Q: The target is a UspA domain-containing protein from Pseudomonadota, possibly just one domain of it: MKILLPVDGSECSLRAVDHLITHVSWFRDVPEIHLLHVHAPIPIGRVQAHVGKETLHAYYLEEGQEHLAAAQKKLDAAGRFHTTHIHVGQPAEVIARVAGDLACDLIVMGSHGWGGIAGLVMGSVASRTLHLAPCPVLLVK

The starting design is a 69-residue minibinder: QNKLYFEEPPDEFMDIMFAAAEEGSEEAIKDALRELIKKDFSDNALLNYGVMMEIPEEEVKRIIKEVKQ

Here is the predicted structure of the unmutated complex.
Amino acid sequence: MKILLPVDGSECSLRAVDHLITHVSWFRDVPEIHLLHVHAPIPIGRVQAHVGKETLHAYYLEEGQEHLAAAQKKLDAAGRFHTTHIHVGQPAEVIARVAGDLACDLIVMGSHGWGGIAGLVMGSVASRTLHLAPCPVLLVK
Amino acid sequence: QNKLYFEEPPDEFMDIMFAAAEEGSEEAIKDALRELIKKDFSDNALLNYGVMMEIPEEEVKRIIKEVKQ
């Protein structure tokens, strides 16, 4: 059983991590957990030549690790091995692609990200991920 | 044992993008996009290029359609 666990560091994404940890017994075998952060691409047009590939790489890596830190801490404290992934791109599209590439059986994710909209049950990334996903999606409120 | 993977665009993609940024003209930036399309980079990679080079998404989609006809 391979589970993709996208997180953006928001409280909702961390509740999804907690939910998976609490309910690991639902799975026949210990799941292979893939923790994923998708960083939005940043504009480089006007800052272009002096930024360089190495600086951009370091920026995404540092930011991605910061957004993953709380989820990693929760998994480590629960004794759950995981593989961590940082990608740059459009969140739902990357989530769907990575789930396909890894042959994930399930995506477990928060229903919202940062700055949830009052009265809205599901965020745009979650709704688009449901549309694109190659496997079932478990949304955690 | 916890492993970390970081996926970034291939060197070819990055080299084309930064070369276009160095030239800086709108035409050079759009020509580089056409080159990336012809090299069969994914639509996700092409949309990322548009964000990084400040090309409107609608324009990126239009150019993709033009090249792939």

What is the site like?

A: The target offers a strand from T83 to V88, a largely nonpolar loop from P41 to G45, and a helical surface bearing K53, L56, H57, Y60 and L61. Every structure here, and every gain, loss or lack of change, is computed rather than measured.

Q: With the starting binder as the reference, is the F6Y variant predicted to bind more strongly?

A: No, it appears comparable. The replacement adds a hydroxyl to a ring on the binder's strand. Neither version can be placed reliably on the target, so there are no contacts to compare.

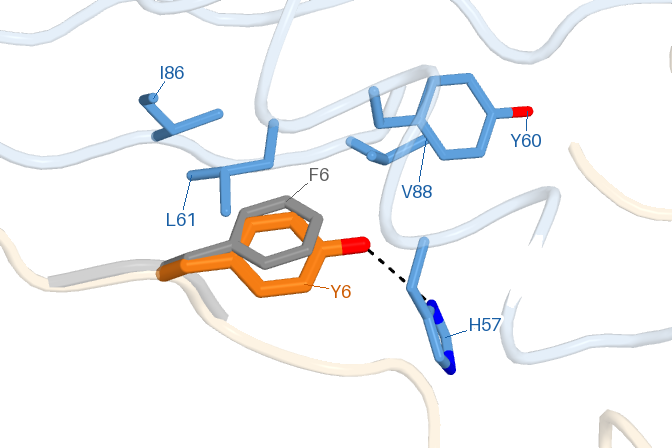
F6Y, with the old side chain gray, the new one orange, and target H57, Y60, L61, I86 and V88 blue. In every panel, a dashed line is a polar contact in that particular model; the discussion ignores those that don't recur across predictions.

Q: Does E8L enhance predicted binding?

A: No, it is essentially unaltered. Trading an acid for a nonpolar side chain in this binder loop leaves the docking uncertain.

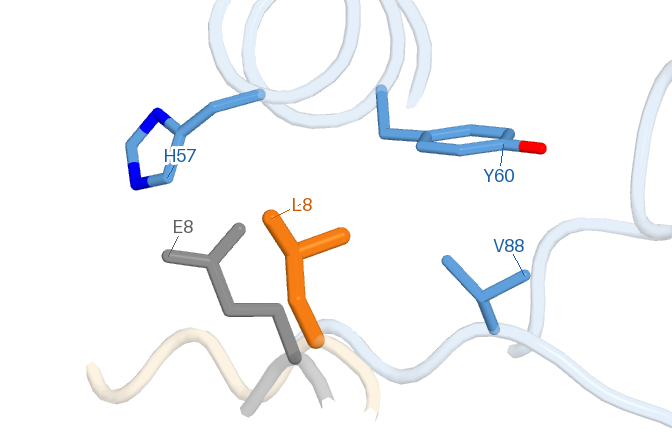
E8L beside target H57, Y60 and V88.

Q: How does E8K rate: helps, hurts, or neutral?

A: Neutral, by prediction. Reversing the charge also fails to settle the docking, which suggests charge here is not the main obstacle. The starting design remains the reference.

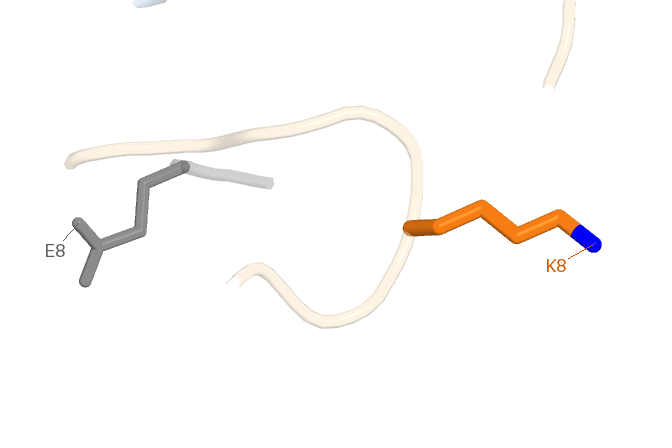
E8K, with the old binder overlaid on the new pose and no target residue near enough to draw.

Q: Does Q1M+M52V hurt or help modelled binding?

A: It hurts. The replacements sit at the binder's tip and in its third helix. Valine generally suits helices less than methionine does, but without a trustworthy complex or separate trials, neither can be blamed.

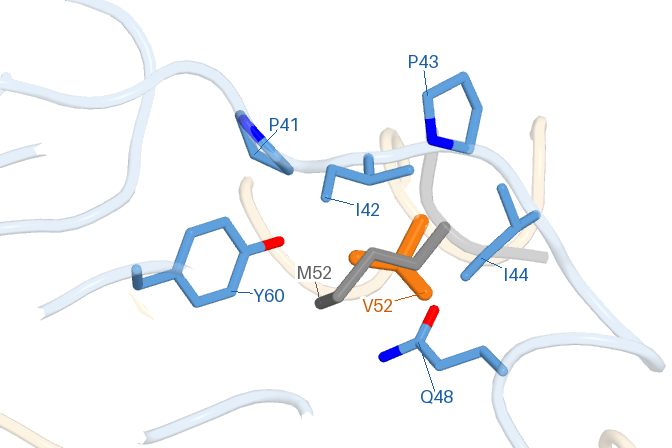
M52V near target P41, I42, P43, I44, Q48 and Y60.

Q: How does predicted binding shift, if at all, with N48D?

A: It shifts upward, and this becomes the reference. The binder now takes a definite position, with D48 on its third helix resting against target P41. Aspartate keeps roughly asparagine's shape while adding a negative charge, though that contact alone doesn't explain the gain.

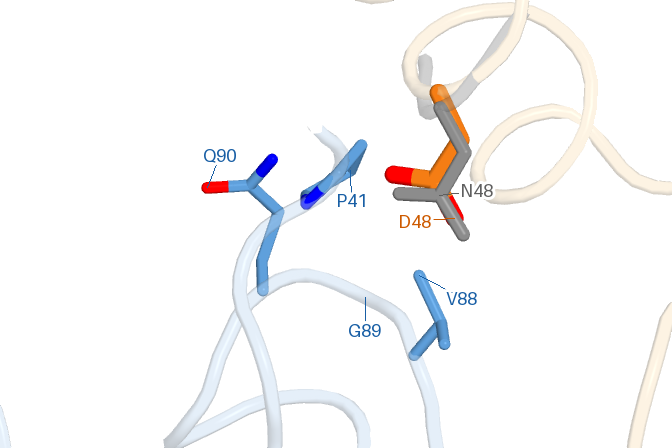
N48D beside target P41, V88, G89 and Q90.

Q: Is F18W predicted to bind more strongly?

A: No, it looks comparable and is not kept. On the binder's first helix, F18 lies against target I44, G52, K53 and L56, and tryptophan also reaches A49. Binder F6 gains target V88 while binder Y5 loses target H85. A larger ring apparently offers no net benefit.

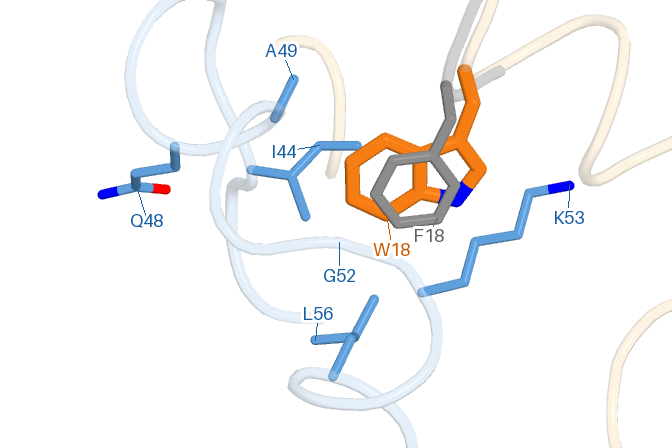
F18W among target I44, Q48, A49, G52, K53 and L56.

Q: Does G24Q+V51Y enhance computed binding?

A: No, it reduces it, and the docking becomes uncertain. In the reference, binder G24 grazes target R46 from a loop, and binder V51 meets target P41 from the third helix. Losing glycine's flexibility or crowding in a tyrosine could each be responsible.

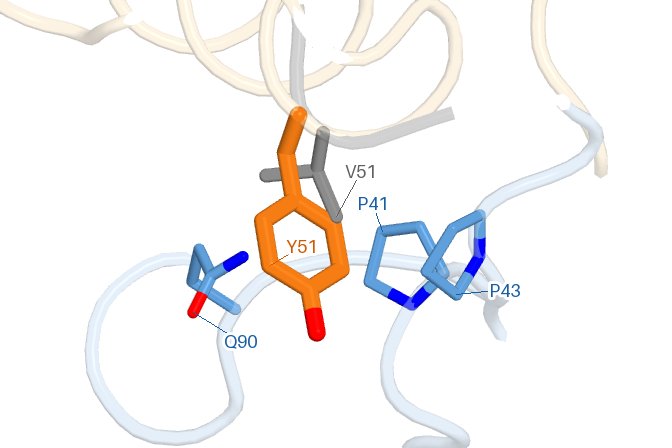
V51Y near target P41, P43 and Q90.

Q: How would you rate D48L+M52V?

A: It hurts badly in the prediction, leaving no reliable placement. Both original residues touch target P41, and the backbone of binder M52 hydrogen-bonds to that of target I44. The pair probably disturbs the hold on this target loop, though their shares can't be separated.

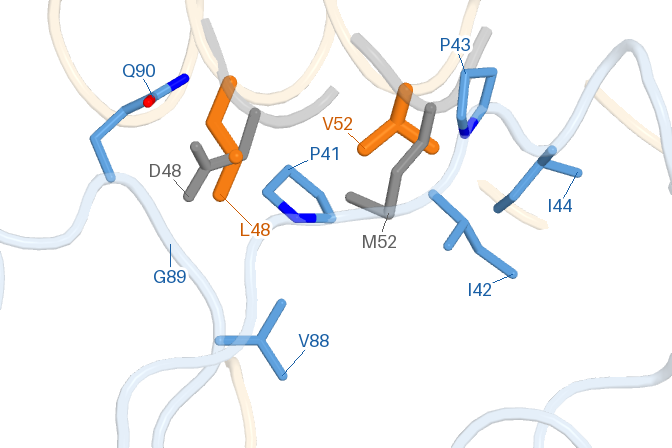
D48L+M52V beside target P41 to I44 and V88 to Q90.

Q: Does I29V hurt or help predicted binding?

A: Neither, so the reference stands. This position in the binder's second helix has no lasting target contact with either side chain. Binder A21 picks up target A49, to no evident advantage.

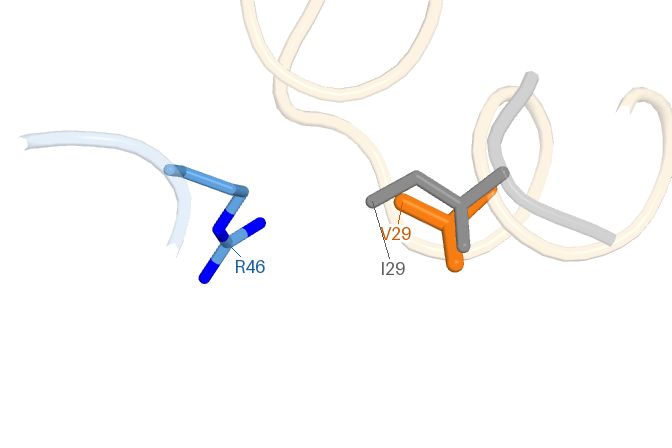
I29V with target R46.

Q: Does modelled binding shift with D11R+I29N?

A: It shifts sharply downward, and the binder no longer docks convincingly. Binder D11, in the first helix, only brushes target K53, but arginine would bring like charges together. Asparagine at binder position 29 might instead weaken the fold by replacing a nonpolar residue. The trial doesn't distinguish these explanations.

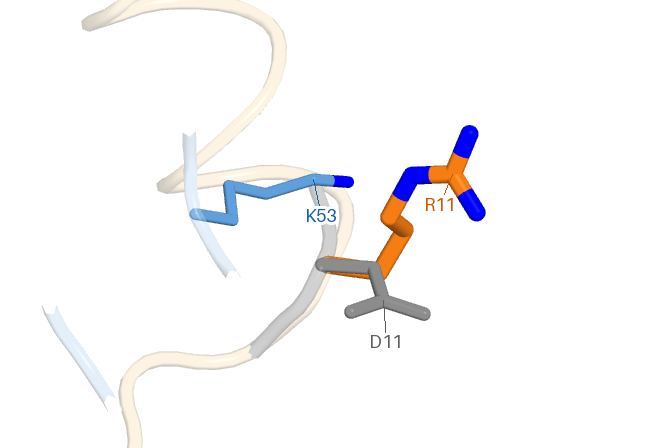
D11R near target K53, with the variant overlaid on the earlier design's pose.

Q: Is E8P predicted to bind more strongly?

A: Yes, it appears to bind much more strongly and becomes the reference. Glutamate's hydrogen bond to target H57 gives way to proline packing against it. Binder P9 gains target V88 and binder M14 gains target L56, while binder Y5 loses target H85 and binder E7 loses a hydrogen bond to target H87. Proline may stiffen the loop into a fitting shape. Leucine and lysine, which lack that rigidity, made no difference, although both came before N48D.

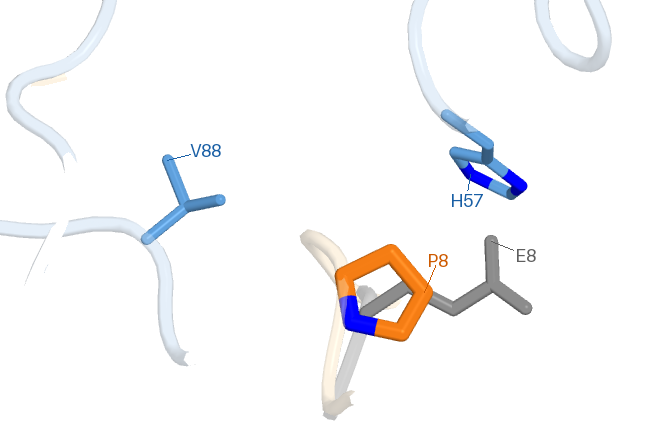
E8P beside target H57 and V88.

Q: Does I37V enhance expected binding?

A: No, it is about the same, and I37 stays. Neither side chain keeps in touch with the target from the binder's second helix, so one methyl group seems to matter little.

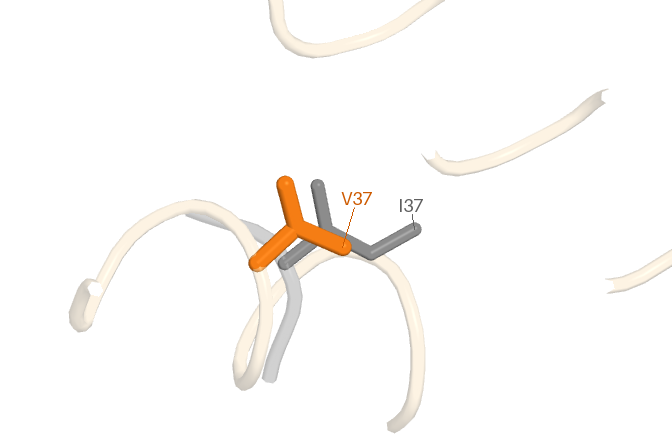
I37V, with no target residue near enough to draw.

Q: Is M52I helpful, harmful or neutral?

A: Very harmful, by prediction. Binder M52 lies against target P41 and shares a backbone hydrogen bond with target I44, whereas the isoleucine variant has no dependable placement. Being nonpolar is evidently not enough. Isoleucine and valine both branch next to the backbone and may fit this helix position poorly, which agrees with both trials containing M52V.

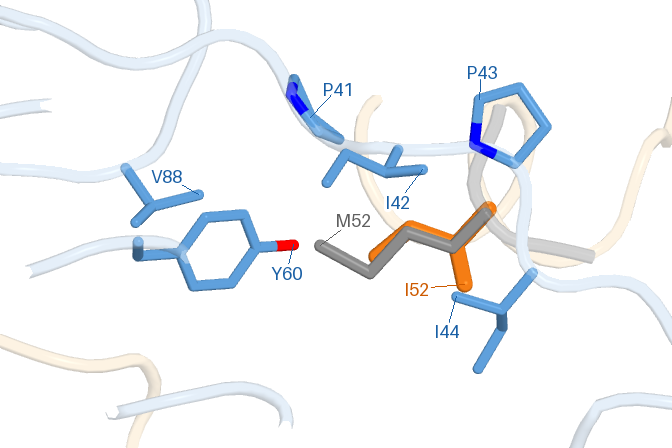
M52I near target P41 to I44, Y60 and V88.

Q: Does F13A+N44H hurt or help computed binding?

A: It helps, and both join the reference. Binder position 13, in the first helix, has no stable target contact before or after, and position 44, in the third, meets target E93 either way. Elsewhere, binder A21 gains target I44, binder D48 gains target G89, and binder E23 forms a backbone hydrogen bond with target R46. Binder Q1 loses target F81, and D48 loses a hydrogen bond to target Q90. The binder may settle differently, but neither replacement can take the credit alone.

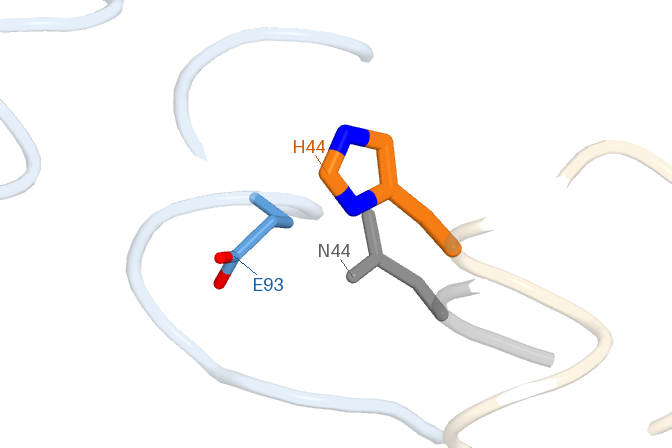
N44H beside target E93.

Q: How does predicted binding shift, if at all, with F18L+K68R?

A: Upward, making this the reference. Leucine keeps target I44 and K53 but gives up Q48, A49, G52 and L56. Meanwhile, binder M14 and M17 reach target I44, and binder D11 settles against target K53. The smaller side chain may let the first helix sit closer, consistent with tryptophan adding nothing. Binder position 68, in the fourth helix, has no persistent target contact either way, yet K68R may still contribute.

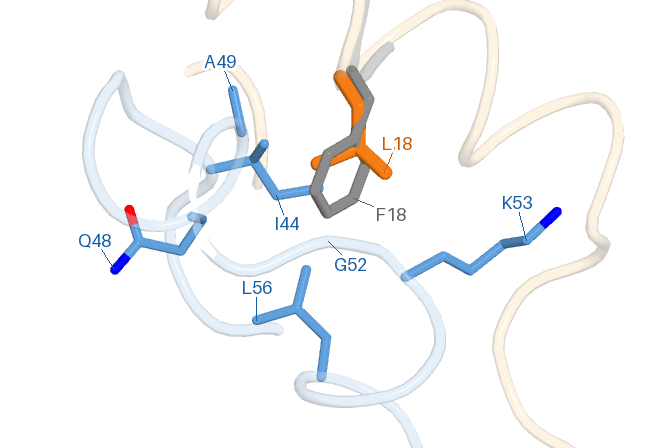
F18L among target I44, Q48, A49, G52, K53 and L56.

Q: Is N2Y+A21S predicted to bind more strongly?

A: No, it appears far weaker. Binder N2, in the opening loop, hydrogen-bonds to target D76 and the H82 backbone. Tyrosine instead lies against target Q65, L68, Q72, T84 and I86, hydrogen-bonding to Q72. In the first helix, serine only skims target I44 and G45, where alanine nestled. Binder E7 loses its salt bridge to target R97, and binder P9 and D11 lose packing against target Y60 and K53, respectively. Either replacement could be shifting the binder out of place.

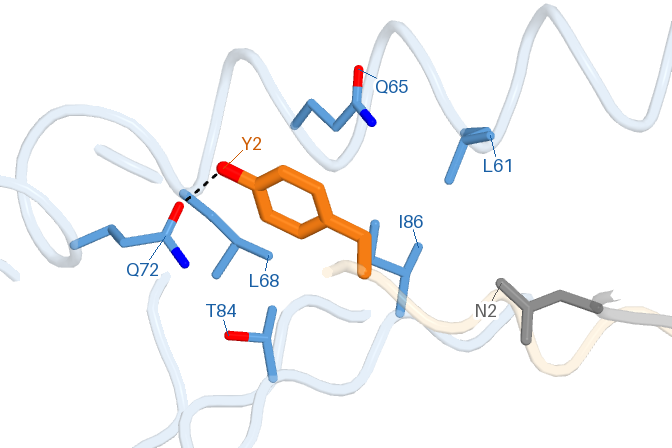
N2Y near target L61, Q65, L68, Q72, T84 and I86, with the old binder overlaid on the new pose.

Q: Does N2D+F6L enhance modelled binding?

A: No, it greatly reduces it. Aspartate loses the hydrogen bonds of binder N2 and just grazes target F81 and H82, perhaps repelled by target D76. Leucine keeps target H57 and I86 but loses Y60 and L61. Binder P9, M14 and M17 also lose contacts, while binder L4 gains target L61 and binder D48 gains a hydrogen bond to target Q90. Either replacement, or both, could explain the drop.

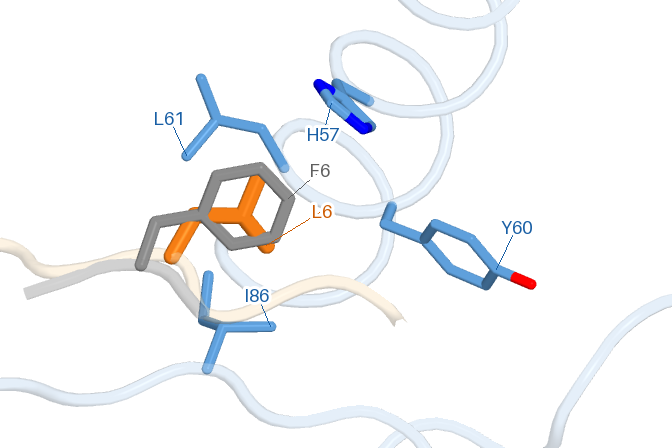
F6L beside target H57, Y60, L61 and I86.

Q: Which design comes out best overall?

A: The one carrying E8P+F13A+F18L+N44H+N48D+K68R, predicted to bind far better than the start and with a confidently modelled interface: QNKLYFEPPPDEAMDIMLAAAEEGSEEAIKDALRELIKKDFSDHALLDYGVMMEIPEEEVKRIIKEVRQ

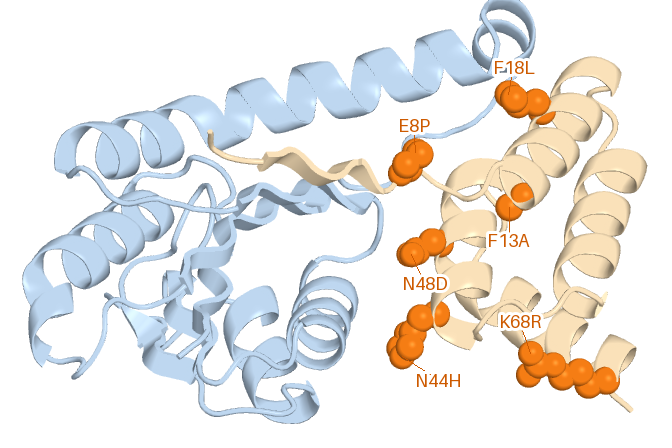
The whole final complex, with the target pale blue, the binder pale orange, and side chains that differ from the start as orange spheres.

Q: What does this target want from a binder?

A: The predictions favor a binder strand whose K3, Y5 and E7 pair through their backbones with target T84 and I86, followed by a rigid P8 against target H57. They also seem to favor a neutral hydrogen-bonding residue at binder position 2 and an aromatic ring at 6, though the losses there come from paired replacements.

Around target P41 and I44, they favor aspartate at binder position 48, unbranched methionine at 52, and a nonpolar helix face of M14, M17, L18 and A21. Binder acids complete the modelled interface, with E7 bridging to target R97, and D11 and D15 to target K53.

They argue most clearly against branching near the backbone at binder position 52. More tentatively, they disfavor a bulky ring at 51, leucine at 48, positive charge at 11, and polar residues at 21 or 29.